The starting design is an antibody Fv whose light chain lies against a helical face of an antibiotic biosynthesis monooxygenase from Streptosporangiales, while its heavy chain reaches a neighbouring loop. None of these binders has been made or assayed; all structures and binding effects are predictions.

Target sequence: MLAVTKHTVSAADEAGFLERAGELVDALRPCHGHVATKIARAADEPSQWLIVSEWENVGSYRRALSAYDVRVRAVPLLATAHDEPSAYEVLLDTETGSRSSDRAQ

Starting design: VH: QVQLVESGGGLVQPGGSLRLSCAASGLTLSKYPINWVRQAPGKGLEWVSVISSGGSTYYADSVKGRFTISRHNSKNTLYLEMNSLRPEDTAVYYCARQNMVASPLVDVWGQGTTVTVSS VL: DIQLTQSPSSLSASVGDRVTITCQASQDIDIFLNWYQQKPGKAPKLLIYDTDILQTGVPSRFSASGSGTDFTFTISSLQPEDIATYYCQHQDEDITGILTFGGGTKVEIK

This is the structural model for those sequences.
């Protein structure tokens, strides 16, 4: 499953947001069922940011959100998200194969 | 302020129909799962139906085929259309929001609207 | 599918007493059990979620514990304003899940 939150981050707030996102990642990483977390910014709208985390299942995600460390270090940042759906069921998944340098772009 | 306000309850005969409304302010209903929960006089809470943010609907077995949950996004209003009403459908009906951002909790409840099914 | 059995169905206690309510699930529900308070004539209010986490603004005299199938809710020192019916509630692991409520426990002051 994917947990996706969208945030509006001003240019002045970017460094602070990244610092808080680092705390969030550190809190989520050891959680059972955590697969990956990515922090991203829209290529064409630099004020729009995403936090994307992948979990083995919904139960793993819910249990992580209830852990004290996550509630202190991650949930306050997640709570700044846009009022939008944040939890997604994965309907099609392709395992990441080999990675090579992408020279096409 | 986040608020849910139910309306449309009343007295109806067995076999009759009724439509409940739940108007929201301070939140956008289409962004959350919204539930109907009922409580018969002197009884406990019973889940009735939910509509997901994506529009998928689910029903308790006791109302399946008789009740229809729906949402009108531009009016920010939830509906419960109740058909073939029975005396056991007599209850206070609440609408309730499931929060999706930090934890999937049913955290906002309306005041309820009363449905009485009696001859 | 999942059923929640609360005990007792009602109780009377004196102000200052410790009150304990139990909830048993028909199958393992991990930590995903919540507790609600409903005062007479009012809508339910969430007190505790995911077994033991207090909702913001809930007094510290309320607590809960458990996991799997057996859960306990406690009021450490009963106050007059705690007269209510208390419900345990489980939400399916699915984010758009079916809500299951226990039968309720009515708490009264002697």
């Amino acid at each position: 499953m994917l947990a996706v939150t969208k945030h509006t981050v001003s240019a002045a707030d970017e460094a602070g947001f990244l610092e808080r996102a680092g705390e969030l990642v550190d809190a989520l990483r050891p959680c059972h069922g955590h697969v990956a977390t990515k922090i991203a910014r829209a290529a064409d709208e630099p004020s729009q940011w995403l936090i994307v985390s992948e979990w083995e299942n919904v139960g793993s995600y819910r249990r992580a959100l209830s852990a004290y460390d996550v509630r202190v270090r991650a949930v306050p940042l997640l709570a700044t998200a846009h009022d939008e759906p944040s939890a997604y069921e994965v309907l099609l998944d392709t395992e990441t194969g080999s990675r090579s340098s992408d020279r096409a772009q | 302020q986040v608020q849910l306000v139910e309306s449309g309850g009343g007295l109806v005969q067995p076999g009759g129909s009724l439509r409940l409304s739940c108007a929201a302010s301070g939140l956008t209903l289409s962004k959350y799962p919204i539930n109907w929960v009922r409580q018969a006089p002197g009884k406990g809470l019973e889940w009735v139906s939910v509509i997901s943010s994506g529009g998928s609907t689910y029903y308790a077995d006791s109302v399946k085929g008789r009740f229809t949950i729906s949402r009108h996004n531009s009016k920010n209003t939830l509906y419960l259309e109740m058909n073939s009403l029975r005396p056991e459908d007599t209850a206070v009906y609440y609408c309730a929001r499931q929060n999706m951002v930090a934890s999937p909790l049913v955290d906002v409840w309306g005041q309820g609207t009363t449905v009485t099914v009696s001859s | 599918d999942i059923q929640l059995t609360q005990s007792p169905s009602s109780l009377s206690a004196s102000v200052g007493d410790r009150v304990t309510i139990t909830c048993q699930a028909s199958q393992d529900i991990d930590i995903f059990l919540n507790w609600y308070q409903q005062k007479p004539g009012k809508a339910p209010k969430l007190l505790i979620y995911d077994t033991d986490i207090l909702q913001t603004g809930v007094p510290s005299r309320f607590s809960a514990s458990g996991s799997g199938t057996d859960f306990t809710f406690t009021i450490s020192s009963l106050q007059p304003e705690d007269i209510a019916t208390y419900y345990c509630q489980h939400q399916d692991e699915d984010i758009t899940g079916i809500l299951t409520f226990g039968g309720g426990t009515k708490v009264e002051i002697k």

H: and L: mark the binder's heavy and light chains, and unprefixed residues belong to the target. Numbering runs sequentially along each chain and follows no antibody scheme.

In CDR-L1, L:Asp30 forms a salt bridge with Arg63, which L:Ile31 and L:Phe32 also touch. The CDR-L3 backbone hydrogen-bonds to Arg62, and CDR-L2 meets Ser66 and Arg71. CDR-H1 rests against Asp83, while CDR-H3 reaches Arg62 and Ser86.

What does H:p.Ala102Arg do in CDR-H3, where the alanine only grazes Leu65? The design comes out behind the start in the prediction. It cannot be placed reliably on the target, so there are no contacts to explain why.

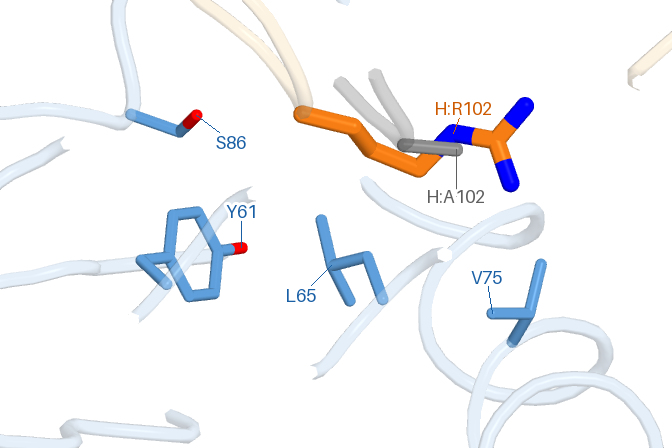
H:p.Ala102Arg is shown with Tyr61, Leu65, Val75 and Ser86, with the old side chain gray, the new one orange and target residues blue. In every panel, a dashed line is a polar contact in that particular model; the text goes by what most predictions agree on, which may be fewer bonds.

How does L:p.Tyr49Phe fare, at a framework position with no lasting target contact? Predicted binding is about unchanged, and the start remains the current lead. Phenylalanine also stays clear of the target, suggesting that the hydroxyl matters little here.

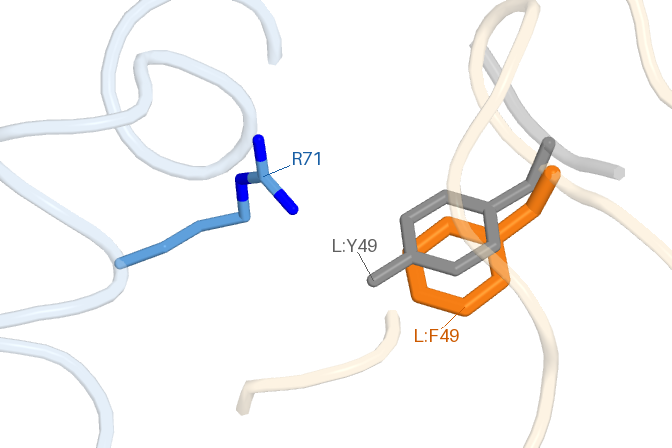
L:p.Tyr49Phe is shown with Arg71.

What follows from L:p.Phe32Tyr, which adds a hydroxyl to the CDR-L1 ring lying against Gly59, Arg62 and Arg63? It is predicted to impair binding. The modelled placement becomes uncertain; perhaps the site offers the hydroxyl too little room or no hydrogen-bond partner.

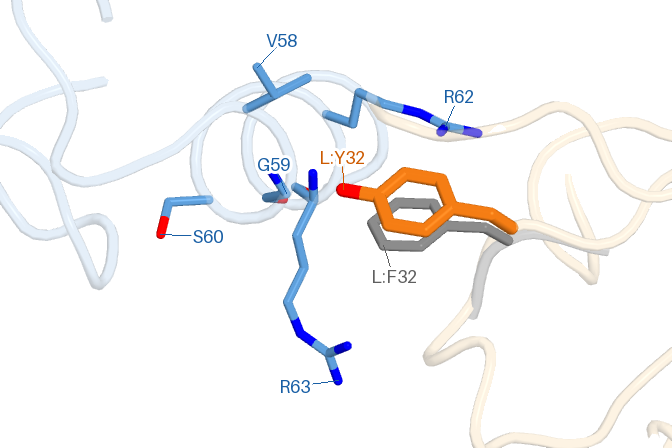
L:p.Phe32Tyr is laid onto the earlier design's pose, beside Gly59, Arg62 and Arg63.

What about H:p.Lys31Ser + H:p.Tyr32Lys + H:p.Pro104Gln? The CDR-H1 lysine and tyrosine both touch and hydrogen-bond to Asp83, and the CDR-H3 proline leans on Arg62. The combination scores below the current lead and yields no dependable binding geometry. Disturbing both patches may be costly, but no single mutation can be blamed.

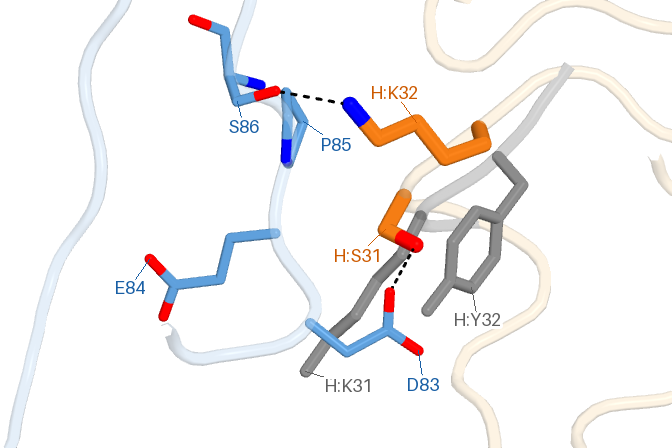
H:p.Lys31Ser + H:p.Tyr32Lys is shown with Asp83, Glu84, Pro85 and Ser86.

What happens when L:p.Asp30His replaces the CDR-L1 salt-bridge partner of Arg63? The result is a predicted loss, with no trustworthy model of the complex. Histidine lacks aspartate's negative charge, so losing the ion pair is a plausible cause.

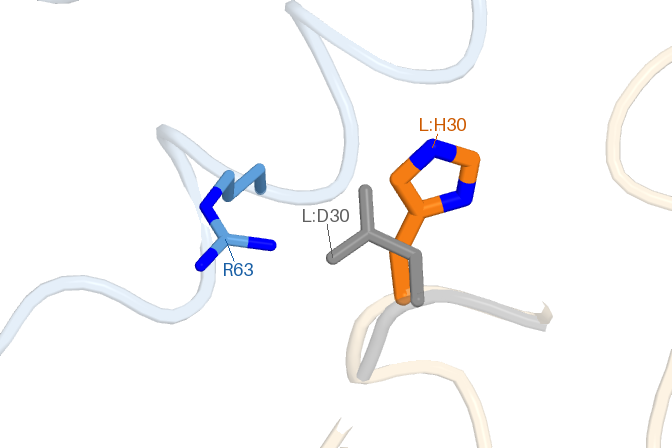
L:p.Asp30His is overlaid on the earlier design's pose, next to Arg63.

How does H:p.Lys31Ser + H:p.Val101Phe + L:p.Ile95Tyr compare? The lysine hydrogen-bonds to the backbone of Asp83, the CDR-H3 valine only brushes Tyr61, Leu78 and Ser86, and the CDR-L3 isoleucine touches Val58. This design comes out far ahead in the prediction and becomes the current lead.

H:Ser31 now meets Glu84 and Pro85, H:Phe101 nestles among Val58, Tyr61, Arg62 and Ala87, and L:Tyr95 spans Val58, Tyr88 and Glu89. H:Met100 gains contact with Arg62 and H:Ser103 with Val75, although backbone hydrogen bonds from H:Met100 to Ser86 and from L:Asp92 to Arg62 disappear. The rings probably cover the surface around Val58 better than the smaller branched side chains, but the credit belongs to the mutations as a set.

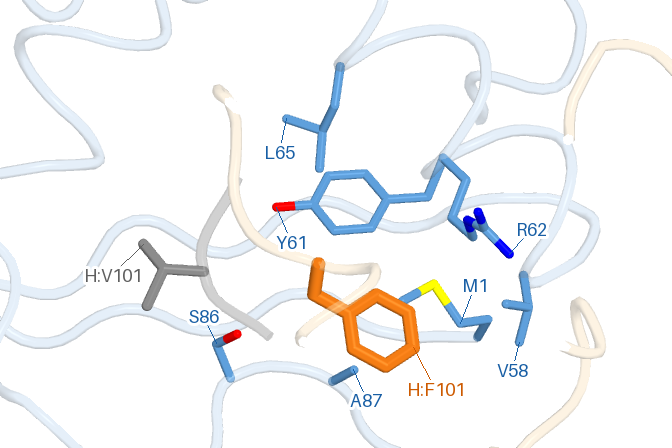
H:p.Val101Phe is shown among Val58, Tyr61, Arg62 and Ala87, with the old binder laid onto the new pose.

What does L:p.Tyr95Arg do to this lead, whose tyrosine lies across Val58, Tyr88 and Glu89? It is expected to hurt binding. Arginine forms a salt bridge with Glu89 but gives up the ring's packing, which is apparently worth more than the charge pair.

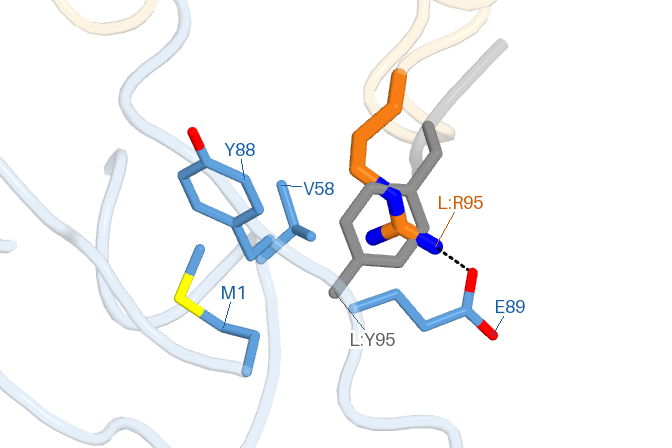
L:p.Tyr95Arg is shown with Met1, Val58, Tyr88 and Glu89.

And L:p.Tyr95Gly, which takes the same side chain away from Val58, Tyr88 and Glu89? This design scores below the current lead. Glycine makes no persistent contact, and the interface shifts: among other changes, H:Arg97 pairs with Asp83 while L:Phe32 leaves Arg63. The new polar contacts seem not to make up for the missing ring.

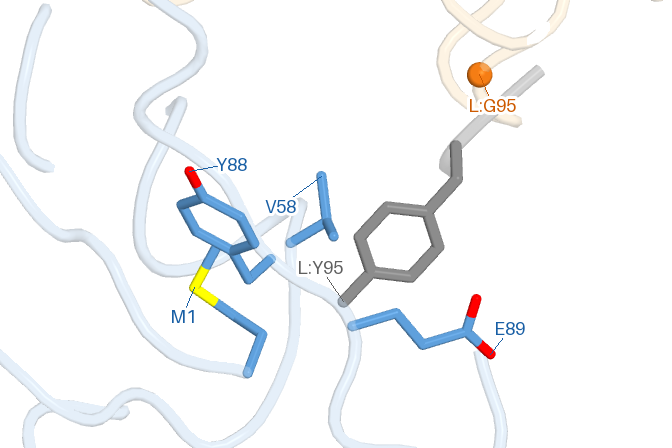
L:p.Tyr95Gly appears beside Met1, Val58, Tyr88 and Glu89.

Where does H:p.Phe101Arg + L:p.Asp30Gly + L:p.Ile31Phe land? The heavy-chain ring contacts Val58, Tyr61, Arg62 and Ala87, while the aspartate and isoleucine hold Arg63 by charge and by packing. The predicted loss is large, and no reliable placement emerges. Adding positive charge near Arg62 while removing an acid beside Arg63 probably suits this basic helix poorly, though the individual effects cannot be separated.

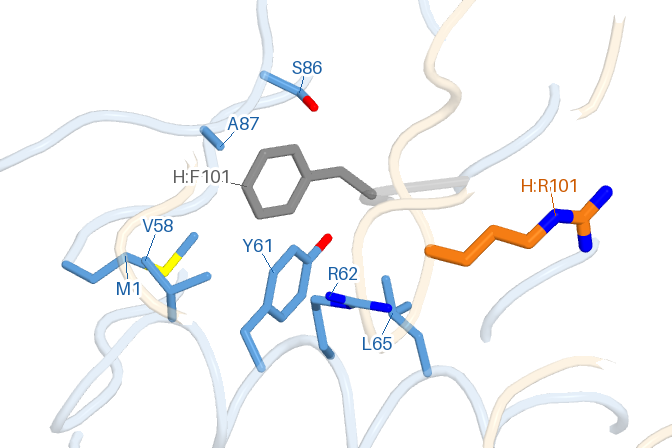
H:p.Phe101Arg is superimposed on the earlier design's pose, with Val58, Tyr61, Arg62 and Ala87.

What if L:p.Tyr95Asp puts an acid where the ring meets Val58, Tyr88 and Glu89? The design falls behind in the prediction. Aspartate sits near the similarly charged Glu89, and L:Asp50 loses a salt bridge with Arg62. Repulsion may contribute, but lost packing is the explanation that fits arginine, glycine and aspartate alike.

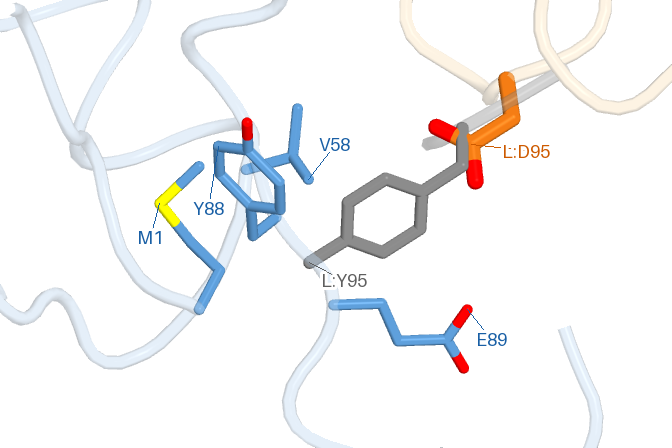
L:p.Tyr95Asp is drawn with Met1, Val58, Tyr88 and Glu89.

How does H:p.Ala102Arg behave in the current lead, where the alanine has no stable target contact? Here it is predicted to improve binding, and it is carried forward. Arginine hydrogen-bonds to Ser86 and to the backbone of His82 and Glu84, while H:Phe101 loses touch with Tyr61. The same mutation is a predicted loss in the starting design, so the intervening changes may position CDR-H3 to let this long hydrogen-bond donor reach the acidic loop.

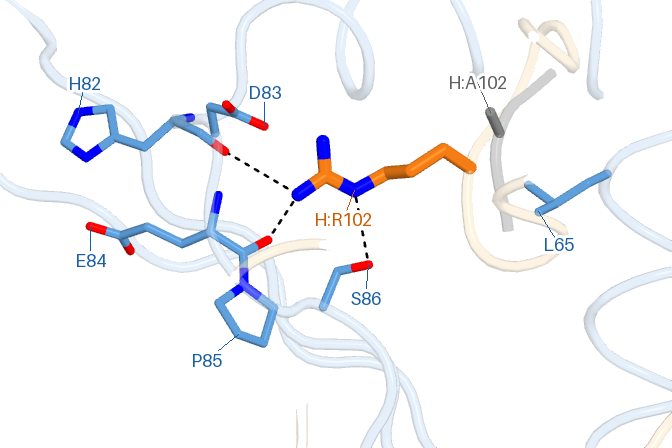
H:p.Ala102Arg is shown with His82, Asp83, Glu84 and Ser86.

What comes of H:p.Phe101Ile, now that the ring rests against Val58 and Ala87? It scores below the new lead. Isoleucine keeps both neighbours and adds Arg62; elsewhere H:Pro104 reaches Ala79 and H:Tyr32 loses its packing against Asp83. These contacts do not readily explain the result, though a flat ring may fit better than a branched chain.

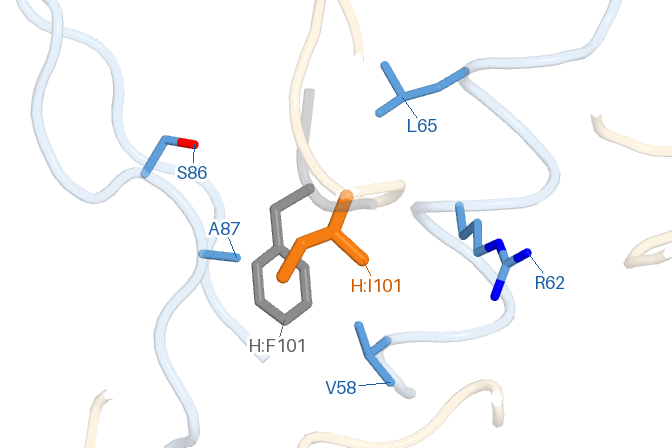
H:p.Phe101Ile appears with Val58, Arg62 and Ala87.

What is the effect of H:p.Ser103Trp, at a CDR-H3 serine touching Leu65 and Val75? It is predicted to impair binding. Tryptophan touches the same residues, while H:Phe101 regains Tyr61, L:Asp30 settles against Arg63, and H:Tyr32 no longer rests on Asp83. The cause is unclear, but the added bulk finds no new partner of its own.

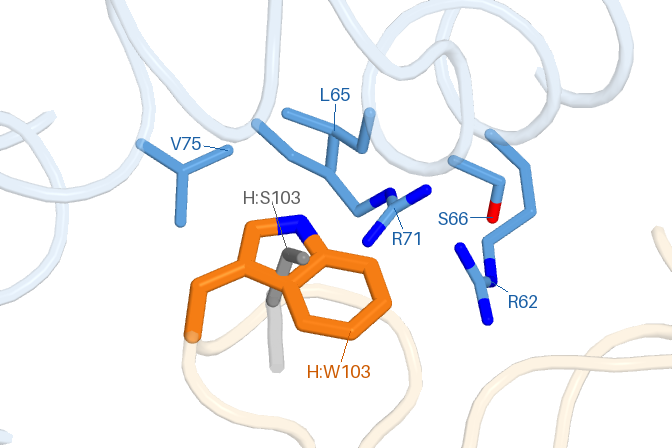
H:p.Ser103Trp is shown with Arg62, Leu65, Arg71 and Val75.

And H:p.Ser103Glu, at that same serine beside Leu65 and Val75? This is a predicted gain, and the design becomes the current lead. Glutamate keeps those neighbours, adds Arg71 and forms a salt bridge with Arg62. The backbones of H:Met100 and H:Arg102 now hydrogen-bond to Arg62, whereas that of L:Gln91 lets go.

Charge matching probably supplies what tryptophan's bulk cannot. H:Tyr32 loses its packing against Asp83 here too, so that change alone is a weak explanation for the two preceding results.

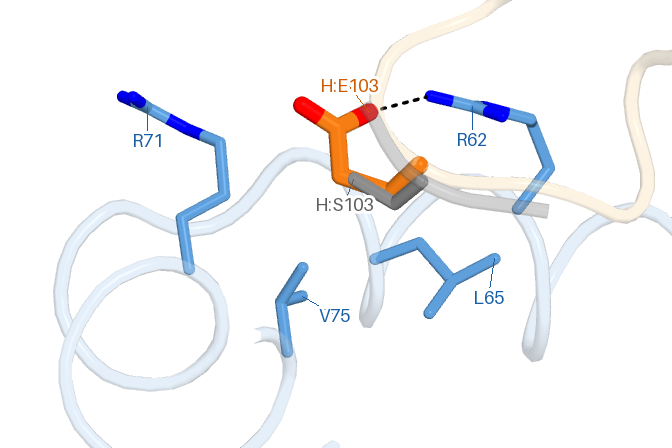
H:p.Ser103Glu is drawn among Arg62, Leu65, Arg71 and Val75.

How does L:p.Phe32Leu fare, replacing the ring over Gly59, Arg62 and Arg63? It comes out far behind in the prediction. Leucine retains only Arg62, and H:Glu103 trades its packing against Arg71 for a salt bridge. Together with the tyrosine result, this suggests that the site favors a flat, unsubstituted ring, which can lie close to the helix where glycine leaves room.

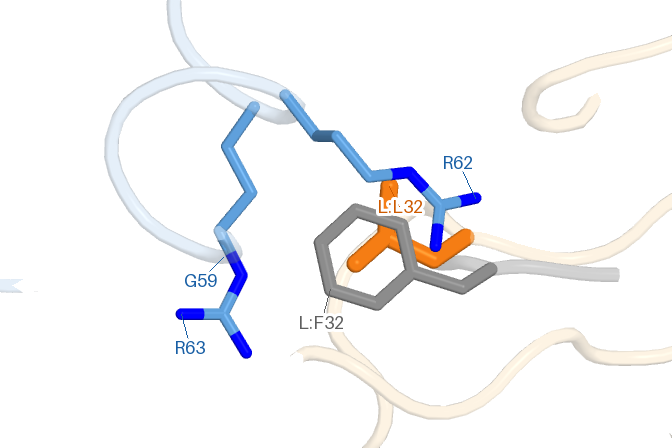
L:p.Phe32Leu is shown with Gly59, Arg62 and Arg63.

What results from H:p.Phe101Trp + L:p.Phe32Leu + L:p.Tyr49Phe? In the current lead, H:Phe101 touches Met1, Val58 and Ala87, L:Phe32 covers Gly59, Arg62 and Arg63, and L:Tyr49 just skims Arg62. The design scores far below that lead.

Tryptophan exchanges Met1 for Tyr61, leucine misses Gly59, and L:Phe49 makes no lasting contact. Arg62 loses its salt bridge and backbone hydrogen bonds from CDR-H3, although it regains L:Gln91, and L:Glu93 pairs with Arg63. The leucine mutation is a large predicted loss by itself and may account for much of this, leaving tryptophan's effect unresolved.

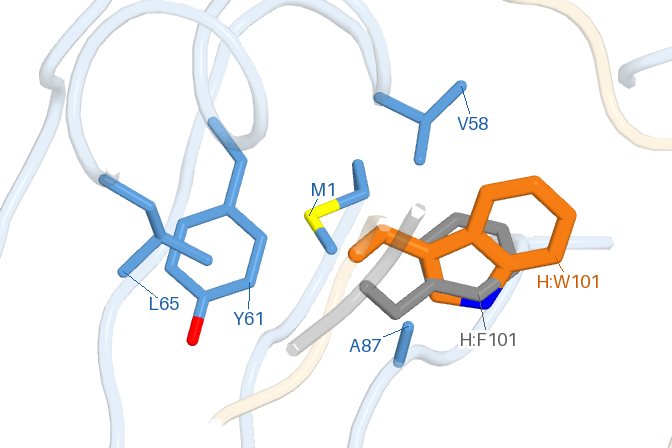
H:p.Phe101Trp appears with Met1, Val58, Tyr61 and Ala87.

The best design overall carries H:p.Lys31Ser + H:p.Val101Phe + H:p.Ala102Arg + H:p.Ser103Glu + L:p.Ile95Tyr. It comes out far ahead of the start in the prediction, and its interface is modelled with confidence.

Final design: VH: QVQLVESGGGLVQPGGSLRLSCAASGLTLSSYPINWVRQAPGKGLEWVSVISSGGSTYYADSVKGRFTISRHNSKNTLYLEMNSLRPEDTAVYYCARQNMFREPLVDVWGQGTTVTVSS VL: DIQLTQSPSSLSASVGDRVTITCQASQDIDIFLNWYQQKPGKAPKLLIYDTDILQTGVPSRFSASGSGTDFTFTISSLQPEDIATYYCQHQDEDYTGILTFGGGTKVEIK

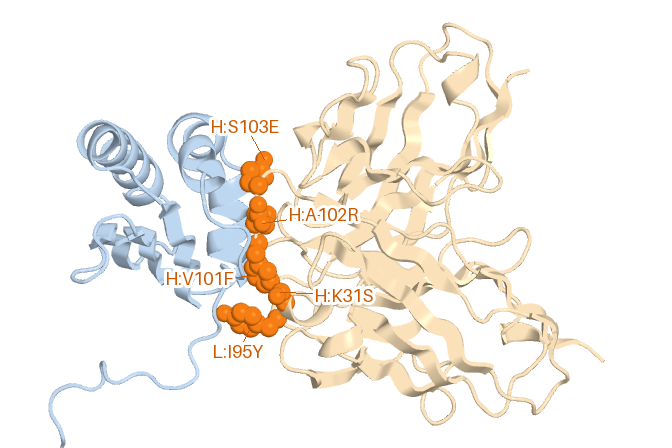
The whole final complex shows the target in pale blue and the binder in pale orange, with side chains that differ from the start as orange spheres.

Against this target, the predictions favor acidic side chains around the basic helix: H:Glu103 and L:Asp50 for Arg62, and L:Asp30 for Arg63. Backbone hydrogen bonds from CDR-H3 also hold Arg62, with nonpolar support along the helical face from H:Met100, L:Ile31 and L:Ile53. The acidic loop suits the opposite charge, and H:Arg102 pairs with Asp83 in the final model, although its predicted benefit depends on the surrounding design.

They also favor aromatic rings: phenylalanine at L:32 over Gly59, phenylalanine at H:101 against Met1, Val58 and Ala87, and tyrosine at L:95 across Met1, Val58, Tyr88 and Glu89. The changes to avoid, all expected to hurt binding, are leucine or tyrosine at L:32, isoleucine at H:101, tryptophan at H:103, histidine at L:30, and exchanging the ring at L:95 for glycine or a charged side chain, even one that makes a salt bridge.